# Reading the interface of a minibinder for AdaA

The target is the bifunctional transcriptional activator/DNA repair enzyme AdaA.

Target sequence: MSRAAEETNRRMLRARDAMDRDYARPLDVPALARIAHVSPAHFSRTFRATFGETPHRYLQRRRVERAMYLLRETGRSVTDIAFAVGFASPGTFSRTFRDIVGRSPRAYREEAVAAGVPTCFTMAWSRPD

Starting binder sequence: MSKKEKALKIFNKLQDRVDDIQDELRDIGKVFPGNPDLQSIAKRVADKLDDALDEIWAEIKKQ

A model of the two together, with the target as the first chain:
């Protein structure tokens, strides 16, 4: 594999690390493109080629992952959690959460609290080798 | 408690009930895994409920 491909991967990882730090803020493609040394018009295609999903989808997954944590670990309302992790409305949060997790935030909380285990999303990431 | 705070507490209870409805809609779709039209309808109805609750929330937020 070429040095150019390795450099592109490193630049995209730096951009993704920035997204991980600032997941609750709006997606700022121009800023991420600067970190990755690509044009904003090119950023989403390069990100998808590198990681297999769009920046927007990746951000949604990070926000939902944090929301799953807050649902397990706090008594905060679903609405408060939605805003804490960066969603602009309760409806957008609920729709995105159901799409990714397969159950409502309320149902996830009840199941996770009763079982005391990590989410199925977390389990998918920690599969045994 | 302010009127806005009272309305938001009621809204949170309403959101919990809607969550249950949306899970039941998804469960109906699962009974017929070979019927993608039913699954699409169930999803569309669930999305409309999200939109409807956002209308109420946006008005409460203005108070």
């Amino acid at each position: 594999m070429s040095r150019a491909a390795e450099e592109t991967n490193r630049r995209m990882l730096r951009a993704r690390d920035a997204m991980d730090r600032d997941y609750a803020r709006p997606l700022d493609v121009p800023a991420l493109a600067r970190i990755a040394h690509v044009s904003p018009a090119h950023f989403s295609r390069t990100f998808r080629a590198t990681f297999g999903e769009t920046p927007h989808r990746y951000l949604q997954r990070r926000r939902v992952e944090r929301a799953m944590y807050l649902l397990r670990e706090t008594g905060r309302s679903v609405t408060d959690i939605a805003f804490a992790v960066g969603f602009a409305s309760p409806g957008t949060f609920s729709r995105t959460f159901r799409d990714i997790v397969g159950r409502s935030p309320r149902a996830y909380r009840e199941e996770a609290v009763a079982a005391g285990v990590p989410t199925c999303f977390t389990m998918a990431w920690s599969r045994p080798d | 408690m302010s009127k806005k705070e009272k309305a938001l507490k009621i809204f949170n209870k309403l959101q919990d009930r809607v969550d249950d409805i949306q899970d039941e809609l998804r469960d109906i779709g699962k009974v017929f895994p070979g019927n993608p039209d039913l699954q699409s309808i169930a999803k569309r109805v669930a999305d409309k409920l999200d939109d409807a609750l956002d209308e109420i929330w946006a008005e409460i937020k203005k108070q």

The structures and binding effects described here, however plausible, are computed rather than measured.

## Polar contacts on both helices

The first variant is N12->Y/R26->E/D47->N. In the starting binder, N12 hydrogen-bonds to target T79, R26 hydrogen-bonds to the backbone of target G102, and D47 forms salt bridges with target R95 and R98. The combination is predicted to weaken binding greatly. No reliable bound structure emerges, so the damage cannot be traced to any one change.

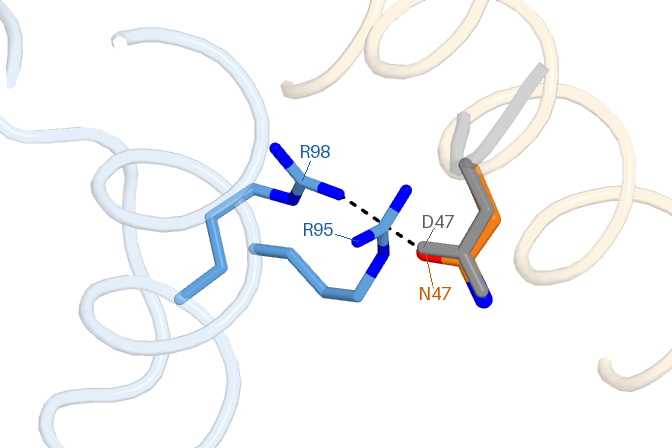
D47->N beside target R95 and R98, with the old side chain gray, the new one orange and target residues blue. The close-ups each come from a single predicted structure, whose polar contacts are dashed; some don't hold up in repeat predictions, and the text doesn't count them.

Next comes D16->N/A46->E/D47->Y. Binder D16, on the first helix, pairs with target R106; on the second helix, A46 grazes target R98 and D47 pairs with R95 and R98. Predicted binding is essentially unchanged, and the starting sequence remains the working design. N16 and Y47 keep their packing but lose the salt bridges, while E46 gains one to R98, which may compensate.

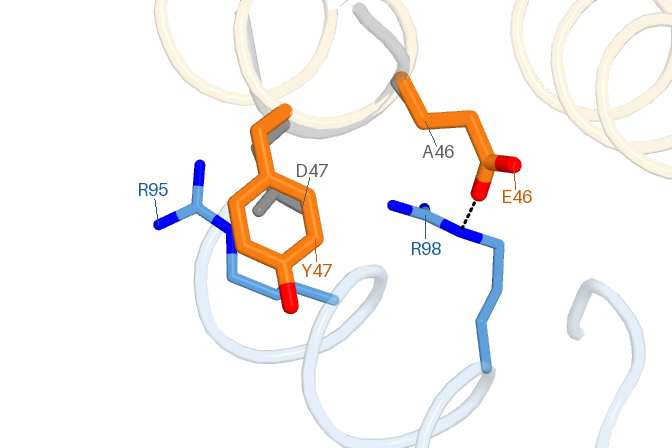
D47->Y and A46->E with target R95 and R98.

N12->Y/D23->T replaces the binder's hydrogen-bond partner for target T79, along with an aspartate that bonds to both the side chain and backbone of target S104. This variant is predicted to bind more weakly. Its placement on the target is uncertain, but threonine may be unable to reproduce the aspartate's bonds, or tyrosine may be too bulky.

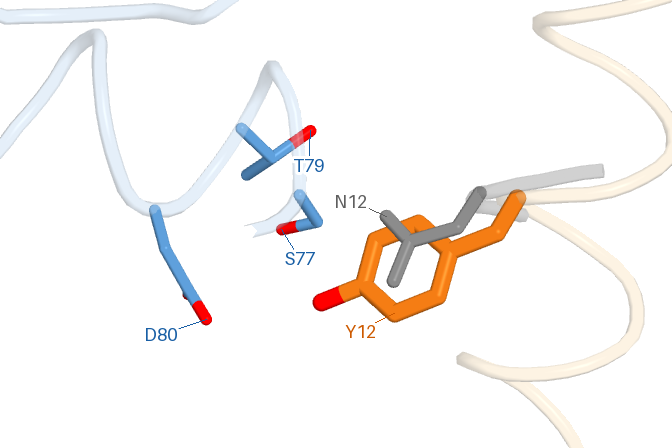
N12->Y near target S77, T79 and D80.

In D16->E/R26->Q/D50->P, the outgoing D16 and R26 touch target R106 and G102, respectively. Binder D50 lies against target G91 and R95 and pairs with R98. The changes are predicted to impair binding severely, and the complex cannot be modelled with confidence. Proline is a reasonable suspect, since it removes the charge and lacks the backbone NH that a helix needs.

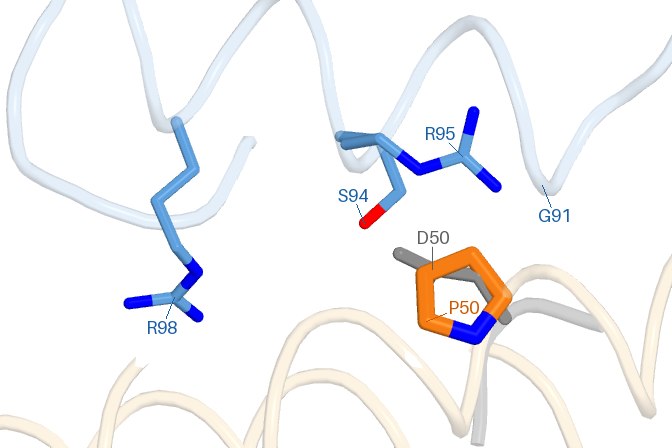
D50->P among target G91, S94, R95 and R98.

Q15->Y/D50->H alters the same aspartate, plus a binder glutamine that only brushes target P90 and S94. Weaker binding is predicted, with no dependable arrangement of the two chains. Either the lost negative charge or the added bulk at position 15 could be responsible.

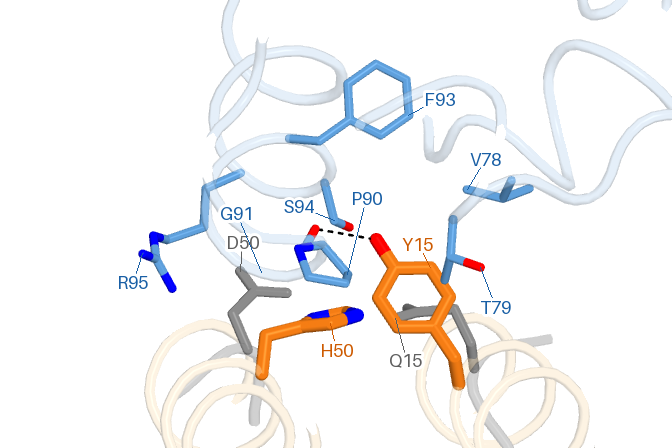
D50->H and Q15->Y with target V78, T79, P90, S94 and R95.

## Around target P105 and R95

The next variant is S2->T/N12->H/D19->F. Binder S2 sits in a loop without lasting target contact, N12 bonds to target T79, and D19 rests against target S104 and R106, hydrogen-bonding to the latter's backbone. Together the changes are predicted to improve binding, and all three enter the working design.

F19 spreads across target V78, S104, P105 and R106. H12 only skims target S77 and T79, binder Q15 picks up a hydrogen bond to T79, and binder F11 leaves target P90. Covering the nonpolar valine and proline with a ring plausibly outweighs the lost hydrogen bond, although this variant cannot separate the three changes.

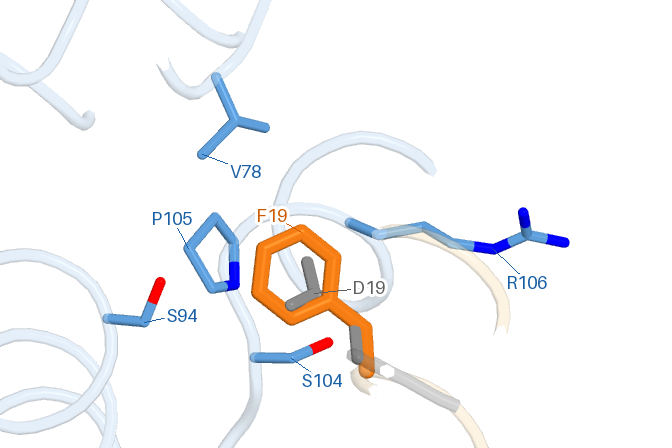
D19->F with target V78, S94, S104, P105 and R106.

D51->W replaces a second-helix aspartate that forms a salt bridge with target R95. This change alone is predicted to weaken binding. The tryptophan scarcely reaches R95, and binder D47 also loses its salt bridge and backbone hydrogen bond to that arginine. A new backbone hydrogen bond between binder D16 and target R106 apparently cannot make up for this. D51 may help hold R95 where D47 can engage it.

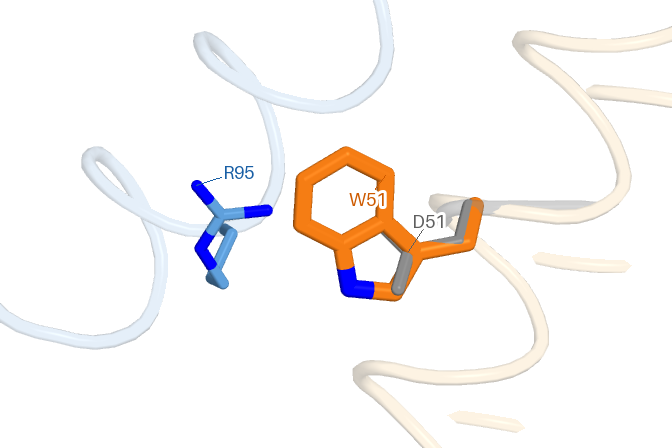
D51->W beside target R95.

F19->D/R26->I/G29->S changes the ring over target V78 and P105, the arginine bonded to target G102, and a binder glycine with no persistent contact. The variant is predicted to bind far more weakly. D19 regains its bond to the R106 backbone but leaves V78 and P105, I26 makes only glancing contacts, and binder Q15 loses its bond to target T79. Losing the ring is a likely cause, though it is not isolated here.

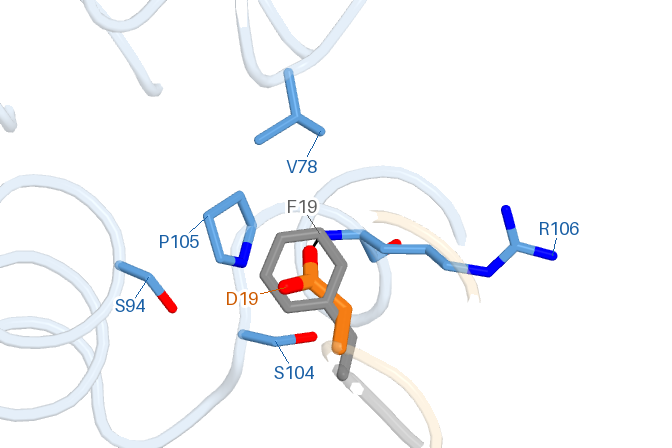
F19->D with target V78, S94, S104, P105 and R106.

## Hydrogen bonds from target T79 to S104

In Q15->Y/D54->G, the original glutamine bonds to target T79, and the aspartate bonds to target S89 and the G91 backbone. The pair is predicted to impair binding greatly. There is no trustworthy complex to inspect, but tyrosine may crowd the interface, while glycine removes the aspartate's bonding group and tends to loosen helices.

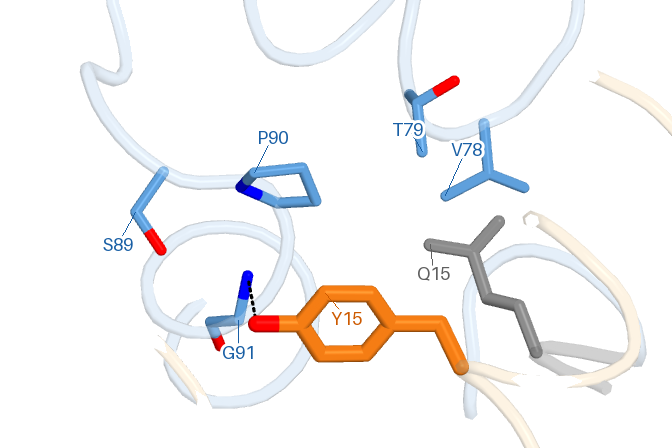
Q15->Y near target V78, T79, S89, P90 and G91.

Q22->E/K43->R/D47->E follows. Binder Q22 hydrogen-bonds to target R98, K43 pairs with target D99, and D47 pairs with target R95 and R98. Much weaker binding is predicted. E22 gains a salt bridge to R98, but R43 loses steady contact and E47 loses its salt bridges while still touching R95. Keeping a charge seems insufficient when the side chain's length or shape changes.

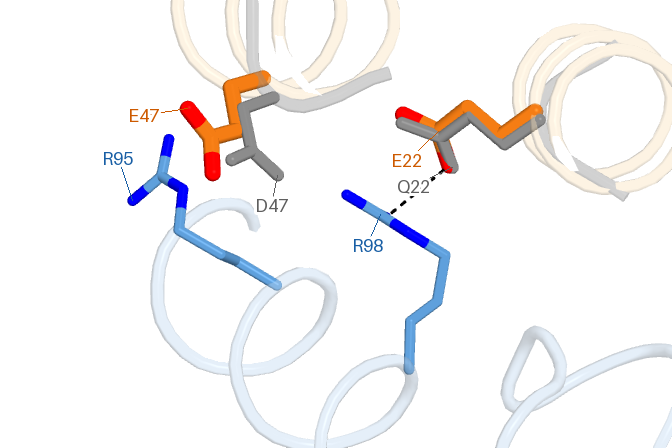
D47->E and Q22->E with target R95 and R98.

Q15->Y/D23->N exchanges the binder residues that hydrogen-bond to target T79 and S104. It is predicted to weaken binding sharply, and no convincing bound structure results. Every variant containing Y15 has now fared poorly, which suggests a poor fit, although each carries a second change. Here, asparagine also removes a charge well suited to accepting hydrogen bonds from S104.

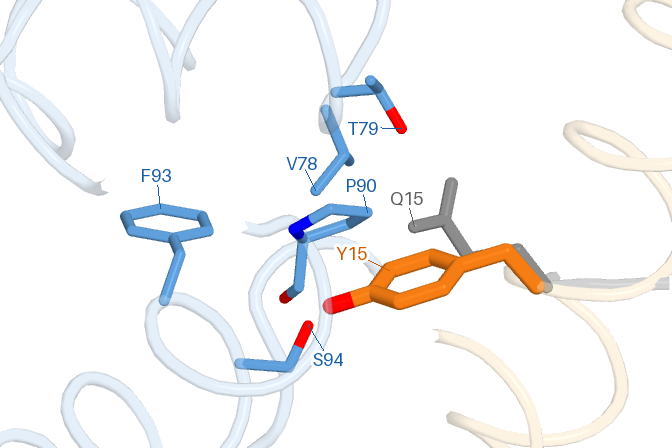
Q15->Y laid onto the earlier design's pose, near target V78, T79, P90, F93 and S94.

## The patch at target F83 and P90

W57->F changes a second-helix tryptophan lying against target F83, S89 and P90. The variant is predicted to bind more tightly and becomes the working design. F57 keeps F83 and P90 and trades S89 for target T79. Because the change stands alone, the gain belongs to it; the smaller, wholly nonpolar ring probably fits this patch better.

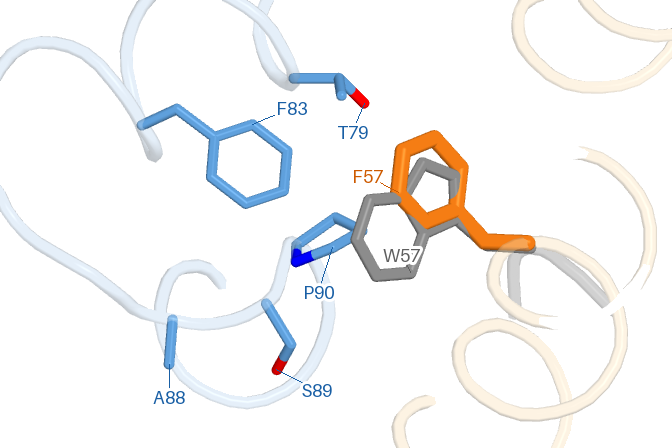
W57->F with target T79, F83, A88, S89 and P90.

D27->E/D51->R/F57->Y alters that ring and the binder aspartates paired with target R103 and R95. This set is predicted to impair binding severely. Y57 touches the same residues as F57, but E27 and R51 make no lasting contact, and binder D47 again loses its bonds to R95. The resemblance to D51->W points toward position 51, without clearing the other changes.

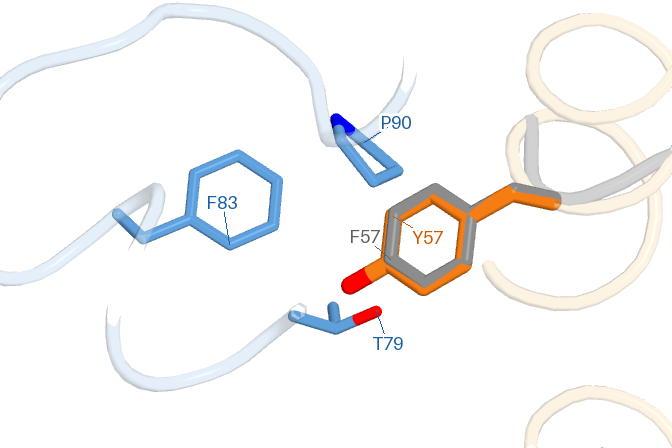
F57->Y with target T79, F83 and P90.

## Along the binder's first helix

D16->N, now tried alone, neutralizes a binder residue that lies against target R106 and forms a salt bridge with it. Predicted binding stays about level, and the change is not kept. N16 preserves the packing. The salt bridge appears dispensable, perhaps because binder D20 also pairs with R106.

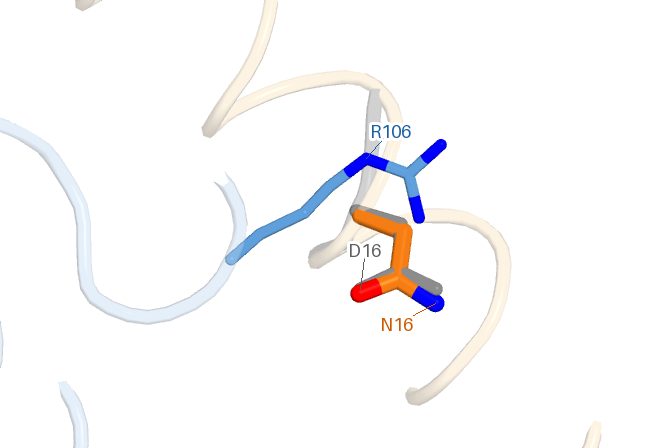
D16->N beside target R106.

D23->E/D50->S lengthens the aspartate bonded to target S104 and replaces the one paired with target R98. The variant is predicted to bind much more weakly, and its position on the target is unresolved. Glutamate may overshoot S104, while serine cannot form a salt bridge. Every replacement at either position has accompanied a loss, though none was tried alone.

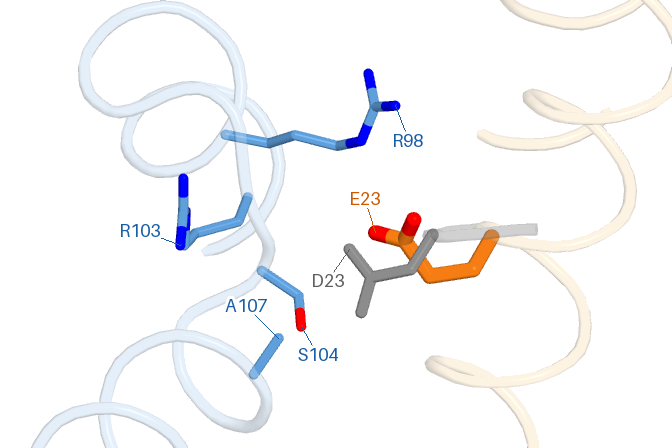
D23->E near target R98, R103, S104 and A107.

In E24->L/R26->I, the outgoing glutamate has no regular target partner, and the arginine touches target G102 and bonds to its backbone. The pair is predicted to strengthen binding, and both changes join the working design. I26 now rests against target R98, L24 stays out of contact, and binder R17 comes close to the like-charged target R106.

Removing a positive charge near R98 while adding nonpolar contact may help, as may leucine's preference for helices. I26 also appeared in the unfavorable variant with F19->D, so its companions or the surrounding sequence seem to matter.

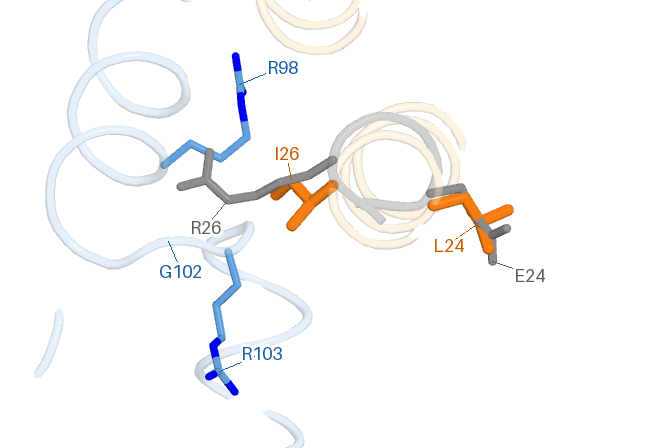
R26->I and E24->L with target R98, G102 and R103.

H12->S/A46->Q changes a histidine that by now lies against target T79 and an alanine at the fringe of target R98. Little difference in binding is predicted, so the working design stands. S12 only grazes target S77, whereas Q46 touches and hydrogen-bonds to R98. The loss and gain may cancel, or neither may matter much.

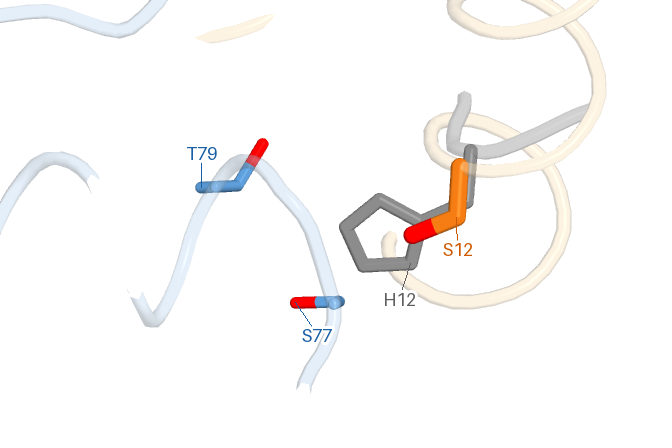
H12->S near target S77 and T79.

T2->S/F19->D/N35->D alters two binder loop residues without steady target contact, plus the ring now covering target V78, S94, S104, P105 and R106. It is predicted to weaken binding greatly. D19 recovers the bond to the R106 backbone but gives up V78, S94 and P105, and binder I26 no longer rests on target R98. This second large loss with F19->D supports the inference that the ring matters.

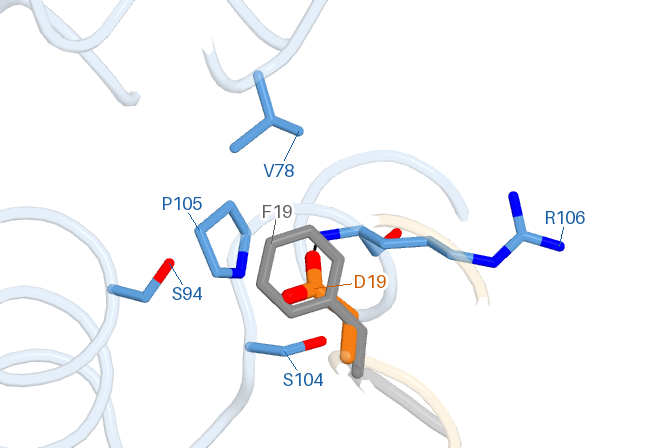
F19->D among target V78, S94, S104, P105 and R106.

## What this target wants from a binder

The best design overall carries S2->T/N12->H/D19->F/E24->L/R26->I/W57->F. It is predicted to bind far more tightly than the start, with a confidently modelled interface.

Final binder sequence: MTKKEKALKIFHKLQDRVFDIQDLLIDIGKVFPGNPDLQSIAKRVADKLDDALDEIFAEIKKQ

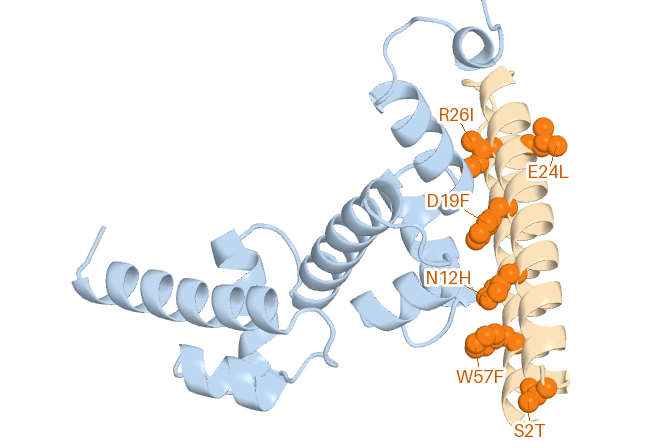
The whole final complex, with the target pale blue, the binder pale orange and side chains that differ from the start as orange spheres.

The predictions favor a phenylalanine on each binder helix: F19 over target V78 and P105, and F57 against target T79, F83 and P90. The evidence for F57 is direct, while that for F19 comes from consistent results in combination. Binder I26, beside target R98, is favored together with L24.

They also favor keeping the binder's aspartates: D23 for target S104, D47, D50 and D51 for target R95 and R98, and D54 for target S89 and G91. Of these, only D51 was tested alone, and losing D47 was tolerated in the variant that added E46. Binder Q15 and Q22 supply hydrogen bonds to target T79 and R98, while positions 16 and 46 appear more forgiving.

The predictions argue against returning to aspartate at binder position 19 and against tryptophan or arginine at 51. More tentatively, they disfavor tyrosine at 12 or 15, proline or glycine in place of the second helix's aspartates, and lengthening D23 or D47 to glutamate. This arginine-rich surface seems to reward negative charge only where the side chain's reach suits its partner.